# A nanobody interface with a PbsX-like transcriptional regulator

The target is a PbsX-like transcriptional regulator from Alcanivoracaceae, possibly a single domain of it: MKNPKQLIGQRISLLRRARHLTQNDLAEGVGVDSRHISRLETGKYFPSLDTLVTMSKVLGVELQEFFLFPSVETESEMREALVAIAEEAPEPVLREILSFARNQLAQRRGAD

The starting binder is a nanobody (VHH): EVKLVESGGGLVQPGGSLRLSCAASGGNFRVYLMGWYRQTPGKQRDLVADIWANGEANYGDSVKGRFTISRDNTKNTVYLQMNSLKPEDTAVYYCARRSGLLGGPGVEGVDYWGQGTQVTVSS

The two are predicted to dock like this:
Amino acid sequence: MKNPKQLIGQRISLLRRARHLTQNDLAEGVGVDSRHISRLETGKYFPSLDTLVTMSKVLGVELQEFFLFPSVETESEMREALVAIAEEAPEPVLREILSFARNQLAQRRGAD
Amino acid sequence: EVKLVESGGGLVQPGGSLRLSCAASGGNFRVYLMGWYRQTPGKQRDLVADIWANGEANYGDSVKGRFTISRDNTKNTVYLQMNSLKPEDTAVYYCARRSGLLGGPGVEGVDYWGQGTQVTVSS
Repeated sequence: MKNPKQLIGQRISLLRRARHLTQNDLAEGVGVDSRHISRLETGKYFPSLDTLVTMSKVLGVELQEFFLFPSVETESEMREALVAIAEEAPEPVLREILSFARNQLAQRRGAD
Repeated sequence: EVKLVESGGGLVQPGGSLRLSCAASGGNFRVYLMGWYRQTPGKQRDLVADIWANGEANYGDSVKGRFTISRDNTKNTVYLQMNSLKPEDTAVYYCARRSGLLGGPGVEGVDYWGQGTQVTVSS
């Protein structure tokens, strides 16, 4: 089973960054110190429901957004999903996917 | 440091209207829970209205339907539109930045206060 503390923390981080807020910005809006936000985002603690409700009002999201966890897929599942996408995607989408993937792989080889 | 400066107070007849403004400087205004409080002599400051960063507003019972709080993040300003004013609305009005997690309308959750602006409703 995936660690729920880490899943919720990852959602908090994603939603905060999407609004271009630092951890300190979010902490100021919520009324906690920035170390508390850091600990929540790294999965040290569960946020209270009061904290999540307050965060939703600071971030402008519905409370349920904190629970929309992405699938944590195994490598095999990710490979299967990519094949399915390739089989169904329209040609313009395939071109965009290939361009992105090739660029990422080239950058990783350069970084090694 | 956060600074809050109120304006727009004055003398008005019953049934009249006023618009209060609170200009904020310092800090990141767009994440703040902002509030207006009012105080009559010898009493504690009472929450009139507050507004979250997402625009959600709450009002004290005595002002619901008559007052509207709003915010303009481009001007770092929060407003209080006061309509259908009554003599009981006479008070000093304070702009405040509140902590979100302290909850409740009490003054314990206020981090910063303005200096206040007088509103007087009389014939």

Numbering is sequential along each chain and follows no antibody scheme. All structures and binding outcomes here are computed estimates, and none has been measured.

The site on the target comprises Arg19, Asp25, Glu28, Gly29, Val30, Asp50, Thr51, Thr54, Ser56, Lys57 and Val58 in helices, with His20, Leu21, Gly31, Val32 and Gly60 in loops. Of the nanobody's binding loops, CDR1 lies near target Leu21 and Asp25, CDR2 meets target Lys57 and Val58, and CDR3 reaches target Val30 and Asp50. Each trial mutates the best design so far, the incumbent, and is judged against it.

## Packing at target Thr54 and the edge near target His20

If tyrosine is introduced in place of binder Trp52, with glutamate in place of Leu101, the predicted verdict for binding is severe impairment. In the incumbent, Trp52 rests against target Thr54 and Lys57, while Leu101 contacts target Val30, Asp50 and Thr54 and shares a backbone hydrogen bond with that valine. The variant cannot be placed reliably. A smaller ring may weaken packing, and glutamate may repel target Asp50, but the effects cannot be separated. Both mutations are discarded.

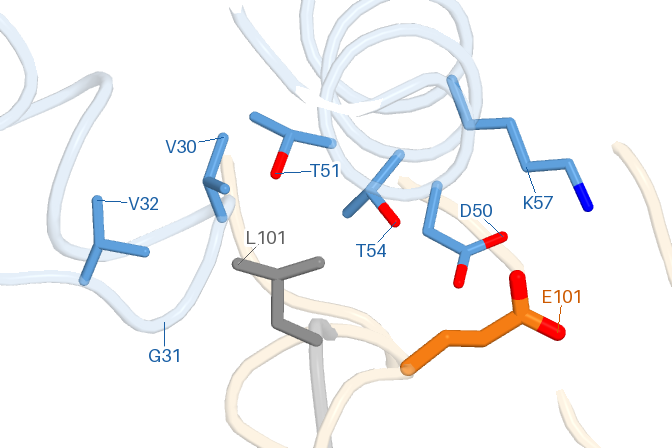
Glutamate (orange) in place of binder Leu101 (gray), with target residues including Val30, Asp50 and Thr54 in blue. Dashes in these pictures mark polar contacts in a single prediction; the discussion ignores those that don't recur across predictions.

Threonine in place of binder Arg30 is predicted to make little difference to binding. The arginine hydrogen-bonds to the backbone of target Arg19 and His20, whereas threonine only grazes target Leu21 and Val58. Those bonds may be worth little because water can satisfy the same groups. The incumbent stands.

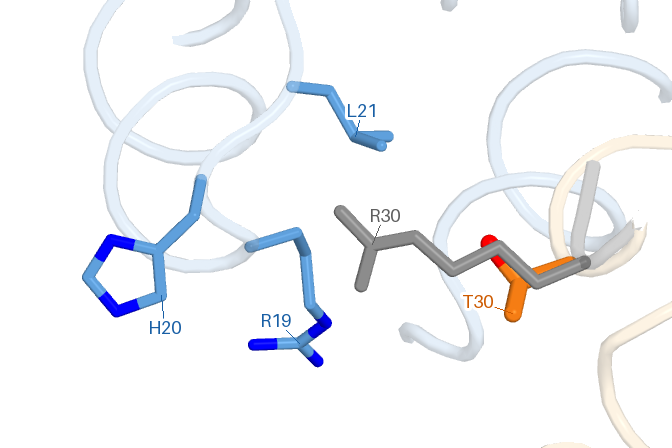
Threonine in place of binder Arg30, with target Arg19, His20 and Leu21.

In the variant with isoleucine in place of binder Arg30, predicted recognition of the target is intact. Isoleucine also trades the hydrogen bonds for faint contact with target Leu21 and Val58. Charged, polar and nonpolar side chains thus fare alike, suggesting a permissive position. Arginine stays.

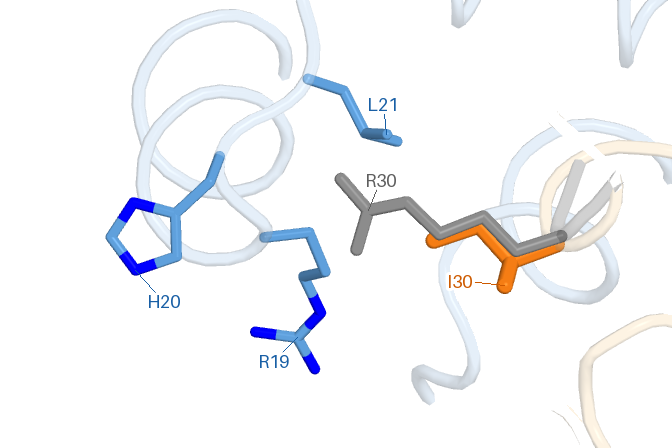
Isoleucine in place of binder Arg30, with target Arg19, His20 and Leu21.

## CDR3 and the backbone contact of CDR2

With asparagine installed in place of binder Arg97, the nanobody is expected to prove a far inferior binder. The arginine has no persistent target contact in the incumbent, yet the variant lacks a dependable bound position and is dropped. Direct contacts do not explain this. Arginine may support the shape of CDR3 or complement the charge of nearby target Glu28.

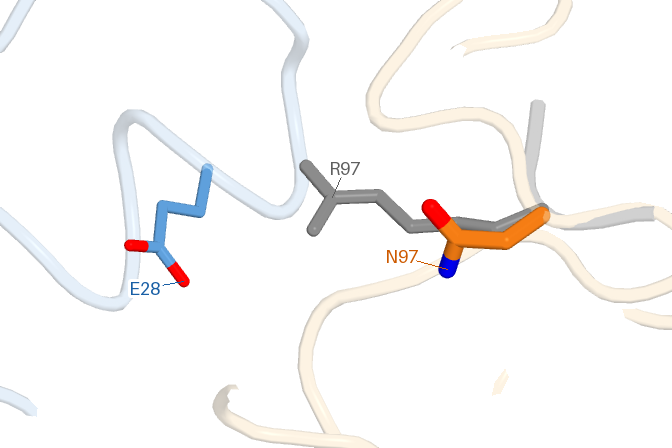
Asparagine in place of binder Arg97, laid onto the earlier design's pose, with target Glu28.

Leucine in place of binder Gly100, with asparagine in place of Leu101, has this predicted effect: it lowers affinity sharply. Gly100 lightly touches target Gly29, Val30 and Thr54, beside the packing made by binder Leu101. No convincing complex emerges for the variant. Added bulk could crowd this close approach, and a polar amide could be a poor substitute for leucine's nonpolar surface. Neither mutation is kept.

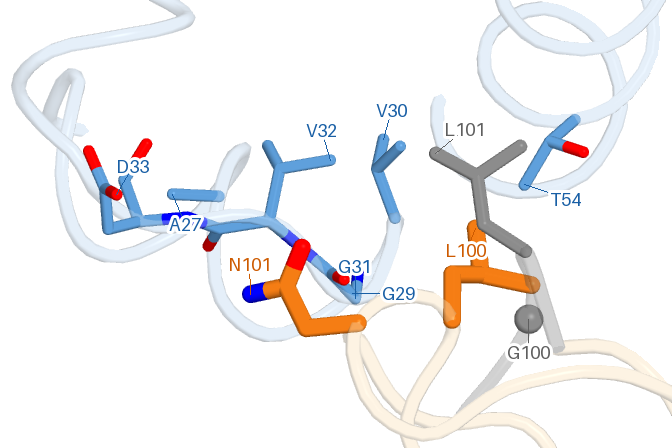
Leucine and asparagine in place of binder Gly100 and Leu101, laid onto the earlier design's pose, with target Gly29, Val30 and Thr54.

If threonine is introduced in place of binder Asn54, the computed verdict is a large impairment. Asn54 lies against target Lys57, and their backbones share a hydrogen bond; with threonine, the binding arrangement becomes uncertain. Even a backbone bond depends on the conformations a side chain allows, and threonine, branched next to the main chain, may disfavor a turn that asparagine permits. Asn54 remains.

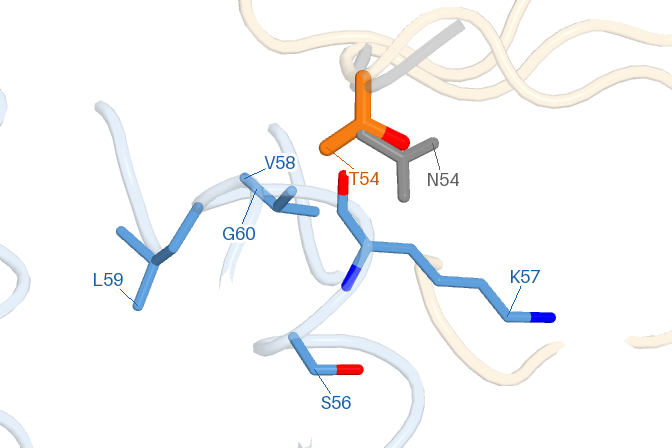
Threonine in place of binder Asn54, laid onto the earlier design's pose, with target Ser56, Lys57 and Val58.

## The target surface from Glu28 to Gly31

Asparagine in place of binder Tyr32, together with proline in place of Ala53, is predicted to improve binding. Where tyrosine only brushes target Glu28, Asn32 hydrogen-bonds to it. That glutamate also gains a backbone hydrogen bond with binder Asn28, packing from binder Val31 and a salt bridge with binder Arg97. Pro53 keeps alanine's contact with target Val58. The smaller residue at 32 may let its neighbors close in, and proline may stiffen CDR2, but the credit belongs to the pair. This variant becomes the incumbent.

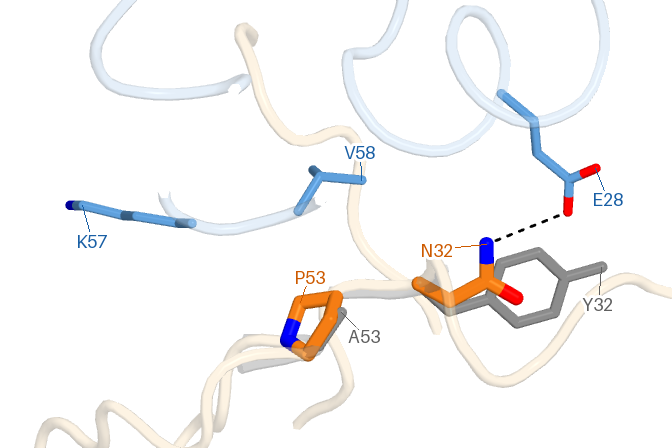
Asparagine and proline in place of binder Tyr32 and Ala53, with target Glu28, Lys57 and Val58.

In the variant with asparagine in place of binder Leu33, modelled recognition is about the same. Neither residue steadily engages the target. Binder Trp52 gains contact with target Val58, while hydrogen bonds from binder Asn28 to target Glu28 and from binder Arg30 to target Arg19 disappear. These shifts seem minor or compensating, and Leu33 is retained.

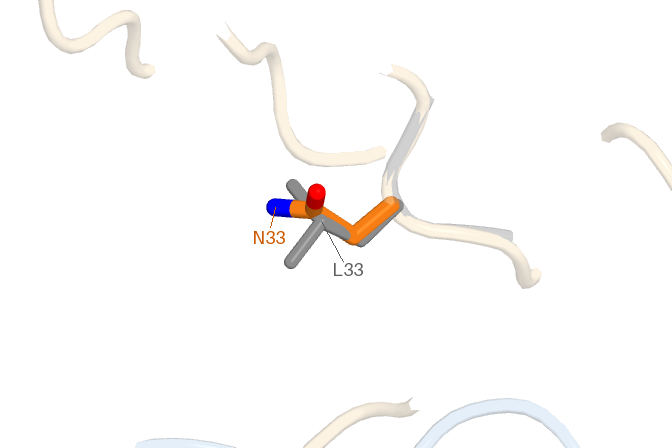
Asparagine in place of binder Leu33, with no target residue close enough to draw.

With methionine installed in place of binder Ser99, the design is expected to prove an equivalent binder. Serine skims target Val30 and Gly31, and methionine skims only the glycine. Binder Trp52 and Leu102 gain packing against target Val58 and Gly31, respectively, but binder Asn28 loses its backbone bond to target Glu28. The longer side chain apparently finds no pocket to fill and is not adopted.

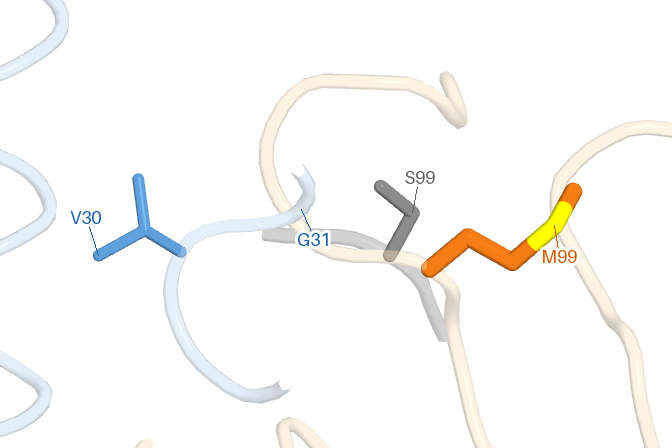
Methionine in place of binder Ser99, with target Val30 and Gly31.

Tyrosine in place of both binder Val31 and Asn32 does the following: it greatly lowers predicted affinity. Val31 nestles among target Leu21, Asp25, Glu28, Gly29 and Val58, and Asn32 bonds to target Glu28. The variant has no trustworthy placement and is set aside. Since the starting design accommodates Tyr32, suspicion falls mainly on position 31, where a ring may not fit.

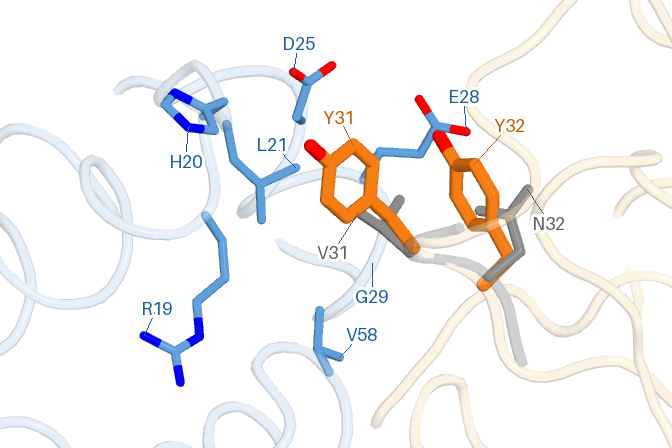
Tyrosines in place of binder Val31 and Asn32, laid onto the earlier design's pose, with target Leu21, Glu28, Gly29 and Val58.

If asparagine is introduced in place of binder Ser99, with arginine in place of Pro105, the predicted verdict is improvement. Serine's glancing contact gives way to packing against target Gly31 and a hydrogen bond to its backbone, which glycine leaves accessible. Binder position 105 makes no stable target contact before or after. The amide's longer reach is a plausible explanation, although arginine could contribute through charge or loop shape. Both mutations pass into the incumbent.

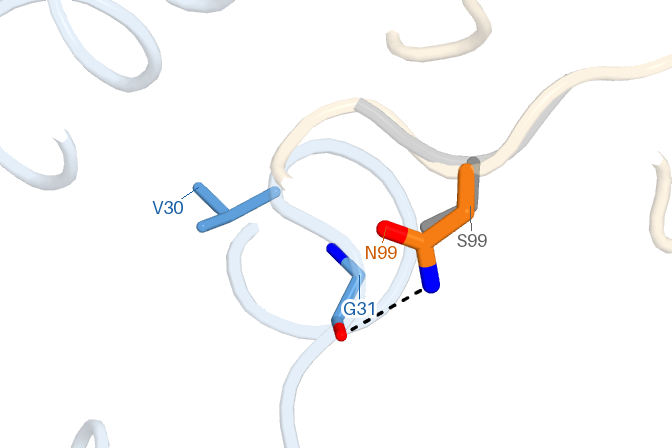
Asparagine in place of binder Ser99, with target Val30 and Gly31.

Alanine in place of binder Gly103 is expected to improve binding. Neither residue holds a contact with the target, so the contacts offer no explanation. Alanine permits fewer backbone conformations than glycine and may bias CDR3 toward its bound shape. The mutation is carried forward.

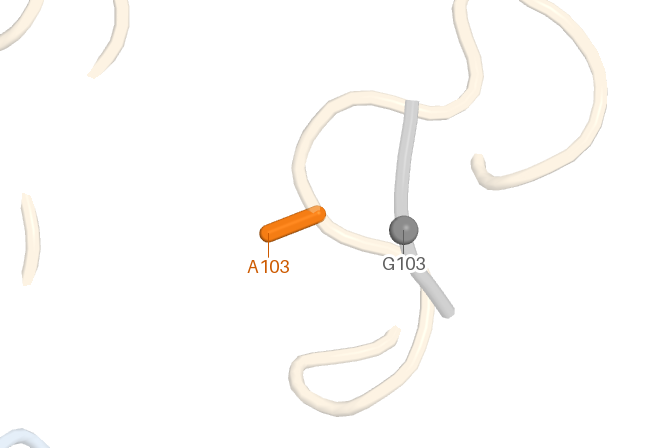
Alanine in place of binder Gly103, with the old binder laid onto the new pose and no target residue close enough to draw.

## The acidic patch facing CDR1 and the neighboring loops

In the variant with lysine in place of binder Asn28 and asparagine in place of Val31, predicted recognition is much poorer. Asn28 hydrogen-bonds to target Asp25 and Glu28, while Val31 fits against target Leu21, Glu28, Gly29 and Val58. The variant yields no reliable complex and is rejected. Although lysine's charge might seem to suit this patch, its length may disrupt the bonding geometry, or the amide at 31 may sit poorly among nonpolar neighbors.

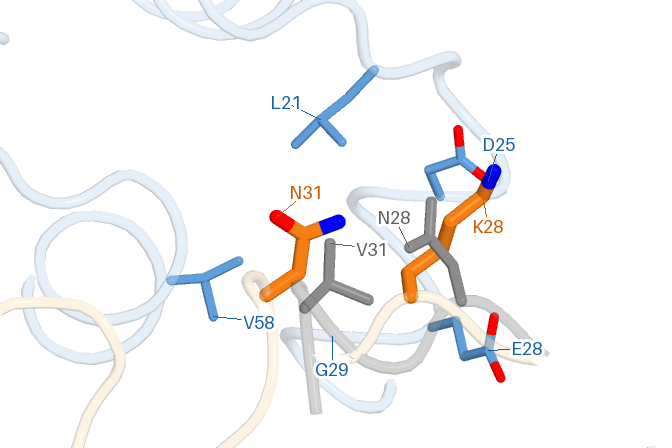
Lysine and asparagine in place of binder Asn28 and Val31, with target Leu21, Asp25, Glu28 and Val58.

With tyrosine restored in place of binder Asn32 and aspartate in place of Asn58, the nanobody is predicted to be a comparable binder. Tyr32 keeps the hydrogen bond to target Glu28 and leans against it, while binder Asn28, Val31 and Arg97 each give up an interaction with that glutamate. Binder position 58 stays out of steady contact. The result hints that Pro53 matters to the earlier paired gain, although the surrounding sequence now differs. The incumbent is unchanged.

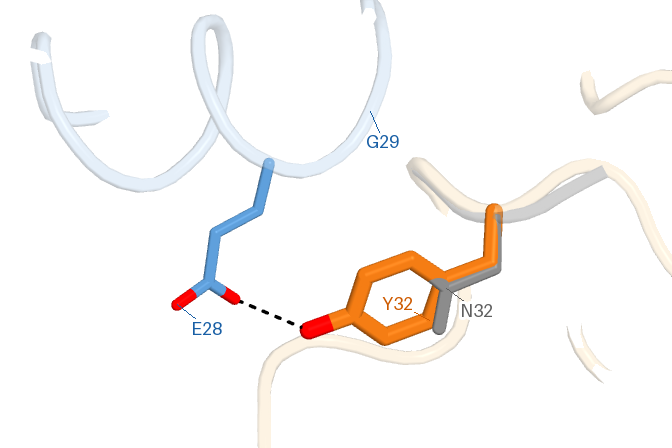
Tyrosine in place of binder Asn32, with target Glu28 and Gly29.

Threonine in place of binder Ala57, with tyrosine in place of Leu102, has this computed result: it leaves affinity about the same. Neither position consistently touches the target in either design. Binder Gly100 exchanges a backbone bond with target Val30 for one with target Thr54, which binder Leu101 also gains as a packing partner. The trade appears even, and neither mutation is taken up.

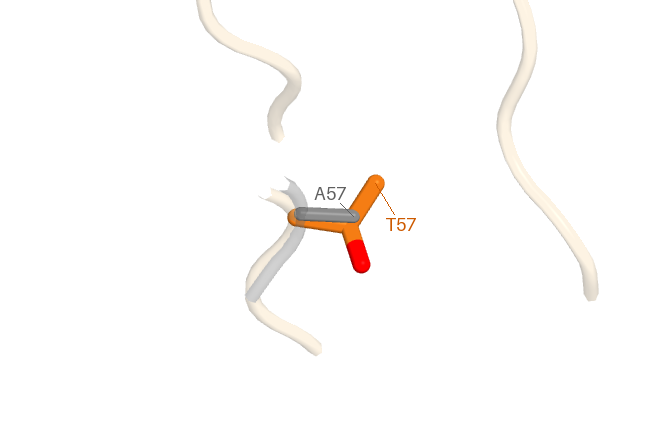
Threonine in place of binder Ala57, with no target residue close enough to draw.

If aspartate is introduced in place of binder Gly27, with arginine in place of Asn32, the expected verdict is impairment. Asp27 loses glycine's slight touch on target Glu28. Arg32 replaces asparagine's hydrogen bond with a salt bridge, packing and a bond to that glutamate's backbone, and binder Arg30 gains a salt bridge with target Asp25. However, binder Asn28 and Arg97 lose packing against target Asp25 and Glu28, respectively, and Asn28 bonds differently to the glutamate. Disturbed packing, or an aspartate near an acidic surface, may outweigh the new charge pairs. The incumbent holds.

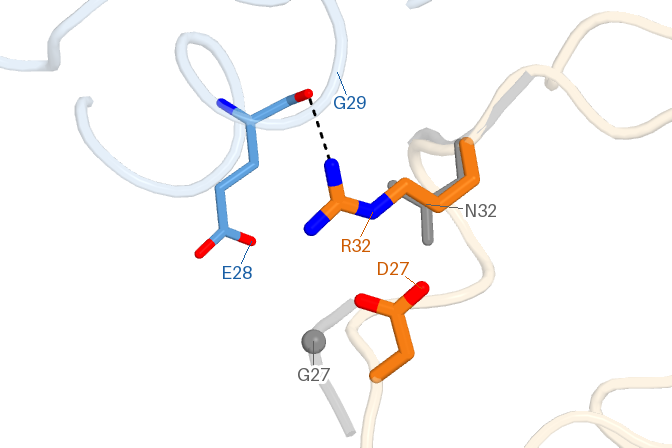
Aspartate and arginine in place of binder Gly27 and Asn32, with target Glu28 and Gly29.

## The surface around target Val30 and Asp50

Phenylalanine in place of binder Trp52, with threonine in place of Leu101, is predicted to impair binding severely. Phe52 retains contact with target Lys57 but loses target Thr54. Thr101 keeps the backbone bond and packing with target Val30 but no longer reaches target Asp50. Binder Asn99 and Gly100 also lose their hydrogen bonds to the target, and binder Asn28 its packing against target Asp25. The smaller side chains seem to loosen the wider interface, and neither is retained.

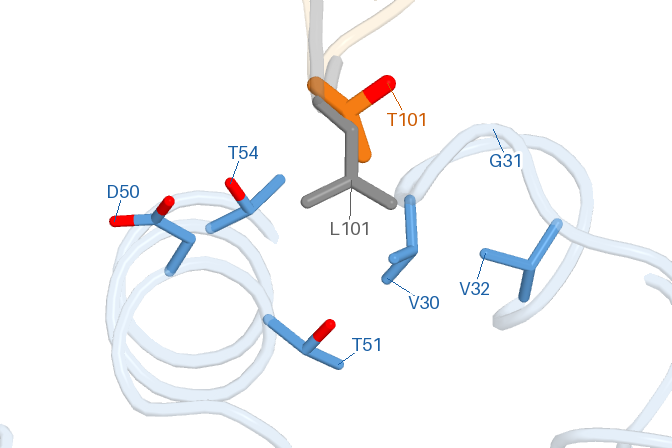
Threonine in place of binder Leu101, with target Val30, Asp50 and Thr54.

## The interface as a whole

The best design carries Asn32, Pro53, Asn99, Ala103 and Arg105 and is predicted to bind far better than the starting nanobody.

Its sequence is: EVKLVESGGGLVQPGGSLRLSCAASGGNFRVNLMGWYRQTPGKQRDLVADIWPNGEANYGDSVKGRFTISRDNTKNTVYLQMNSLKPEDTAVYYCARRNGLLAGRGVEGVDYWGQGTQVTVSS

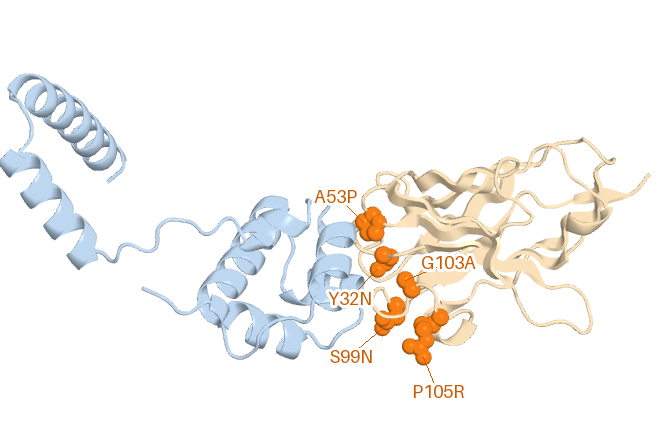
The whole final complex, with the target pale blue, the binder pale orange and side chains that differ from the start as orange spheres.

The predictions favor a binder that combines closely fitted nonpolar side chains with hydrogen bonds to exposed target backbone. The packing comes from a compact valine at binder position 31 against target Leu21 and Val58, a large tryptophan at 52 across target Thr54 and Lys57, and a leucine at 101 spanning target Val30 and Asp50. Every variant altering these does much worse, although each carries paired mutations.

Around this core, the favored binder offers Asn28 to target Asp25, and Arg97 and a neutral hydrogen-bonding residue at 32, asparagine or tyrosine, to target Glu28. Binder Asn54 engages target Lys57, alongside an untested salt bridge from binder Glu56, and binder Pro53 rests on target Val58. In CDR3, Asn99, Gly100 and Leu101 bond to the backbone of target Val30 and Gly31, while binder Ala103 seems to help indirectly. Binder position 30 tolerates the substitutions tried, as apparently do 33, 57, 58 and 102.

The predictions argue against threonine at binder position 54 and asparagine at 97 and, less directly, against bulky or polar residues at 31, smaller rings at 52, bulk at 100 and polar residues at 101. They give no support to adding charged residues to CDR1 at the expense of its fit.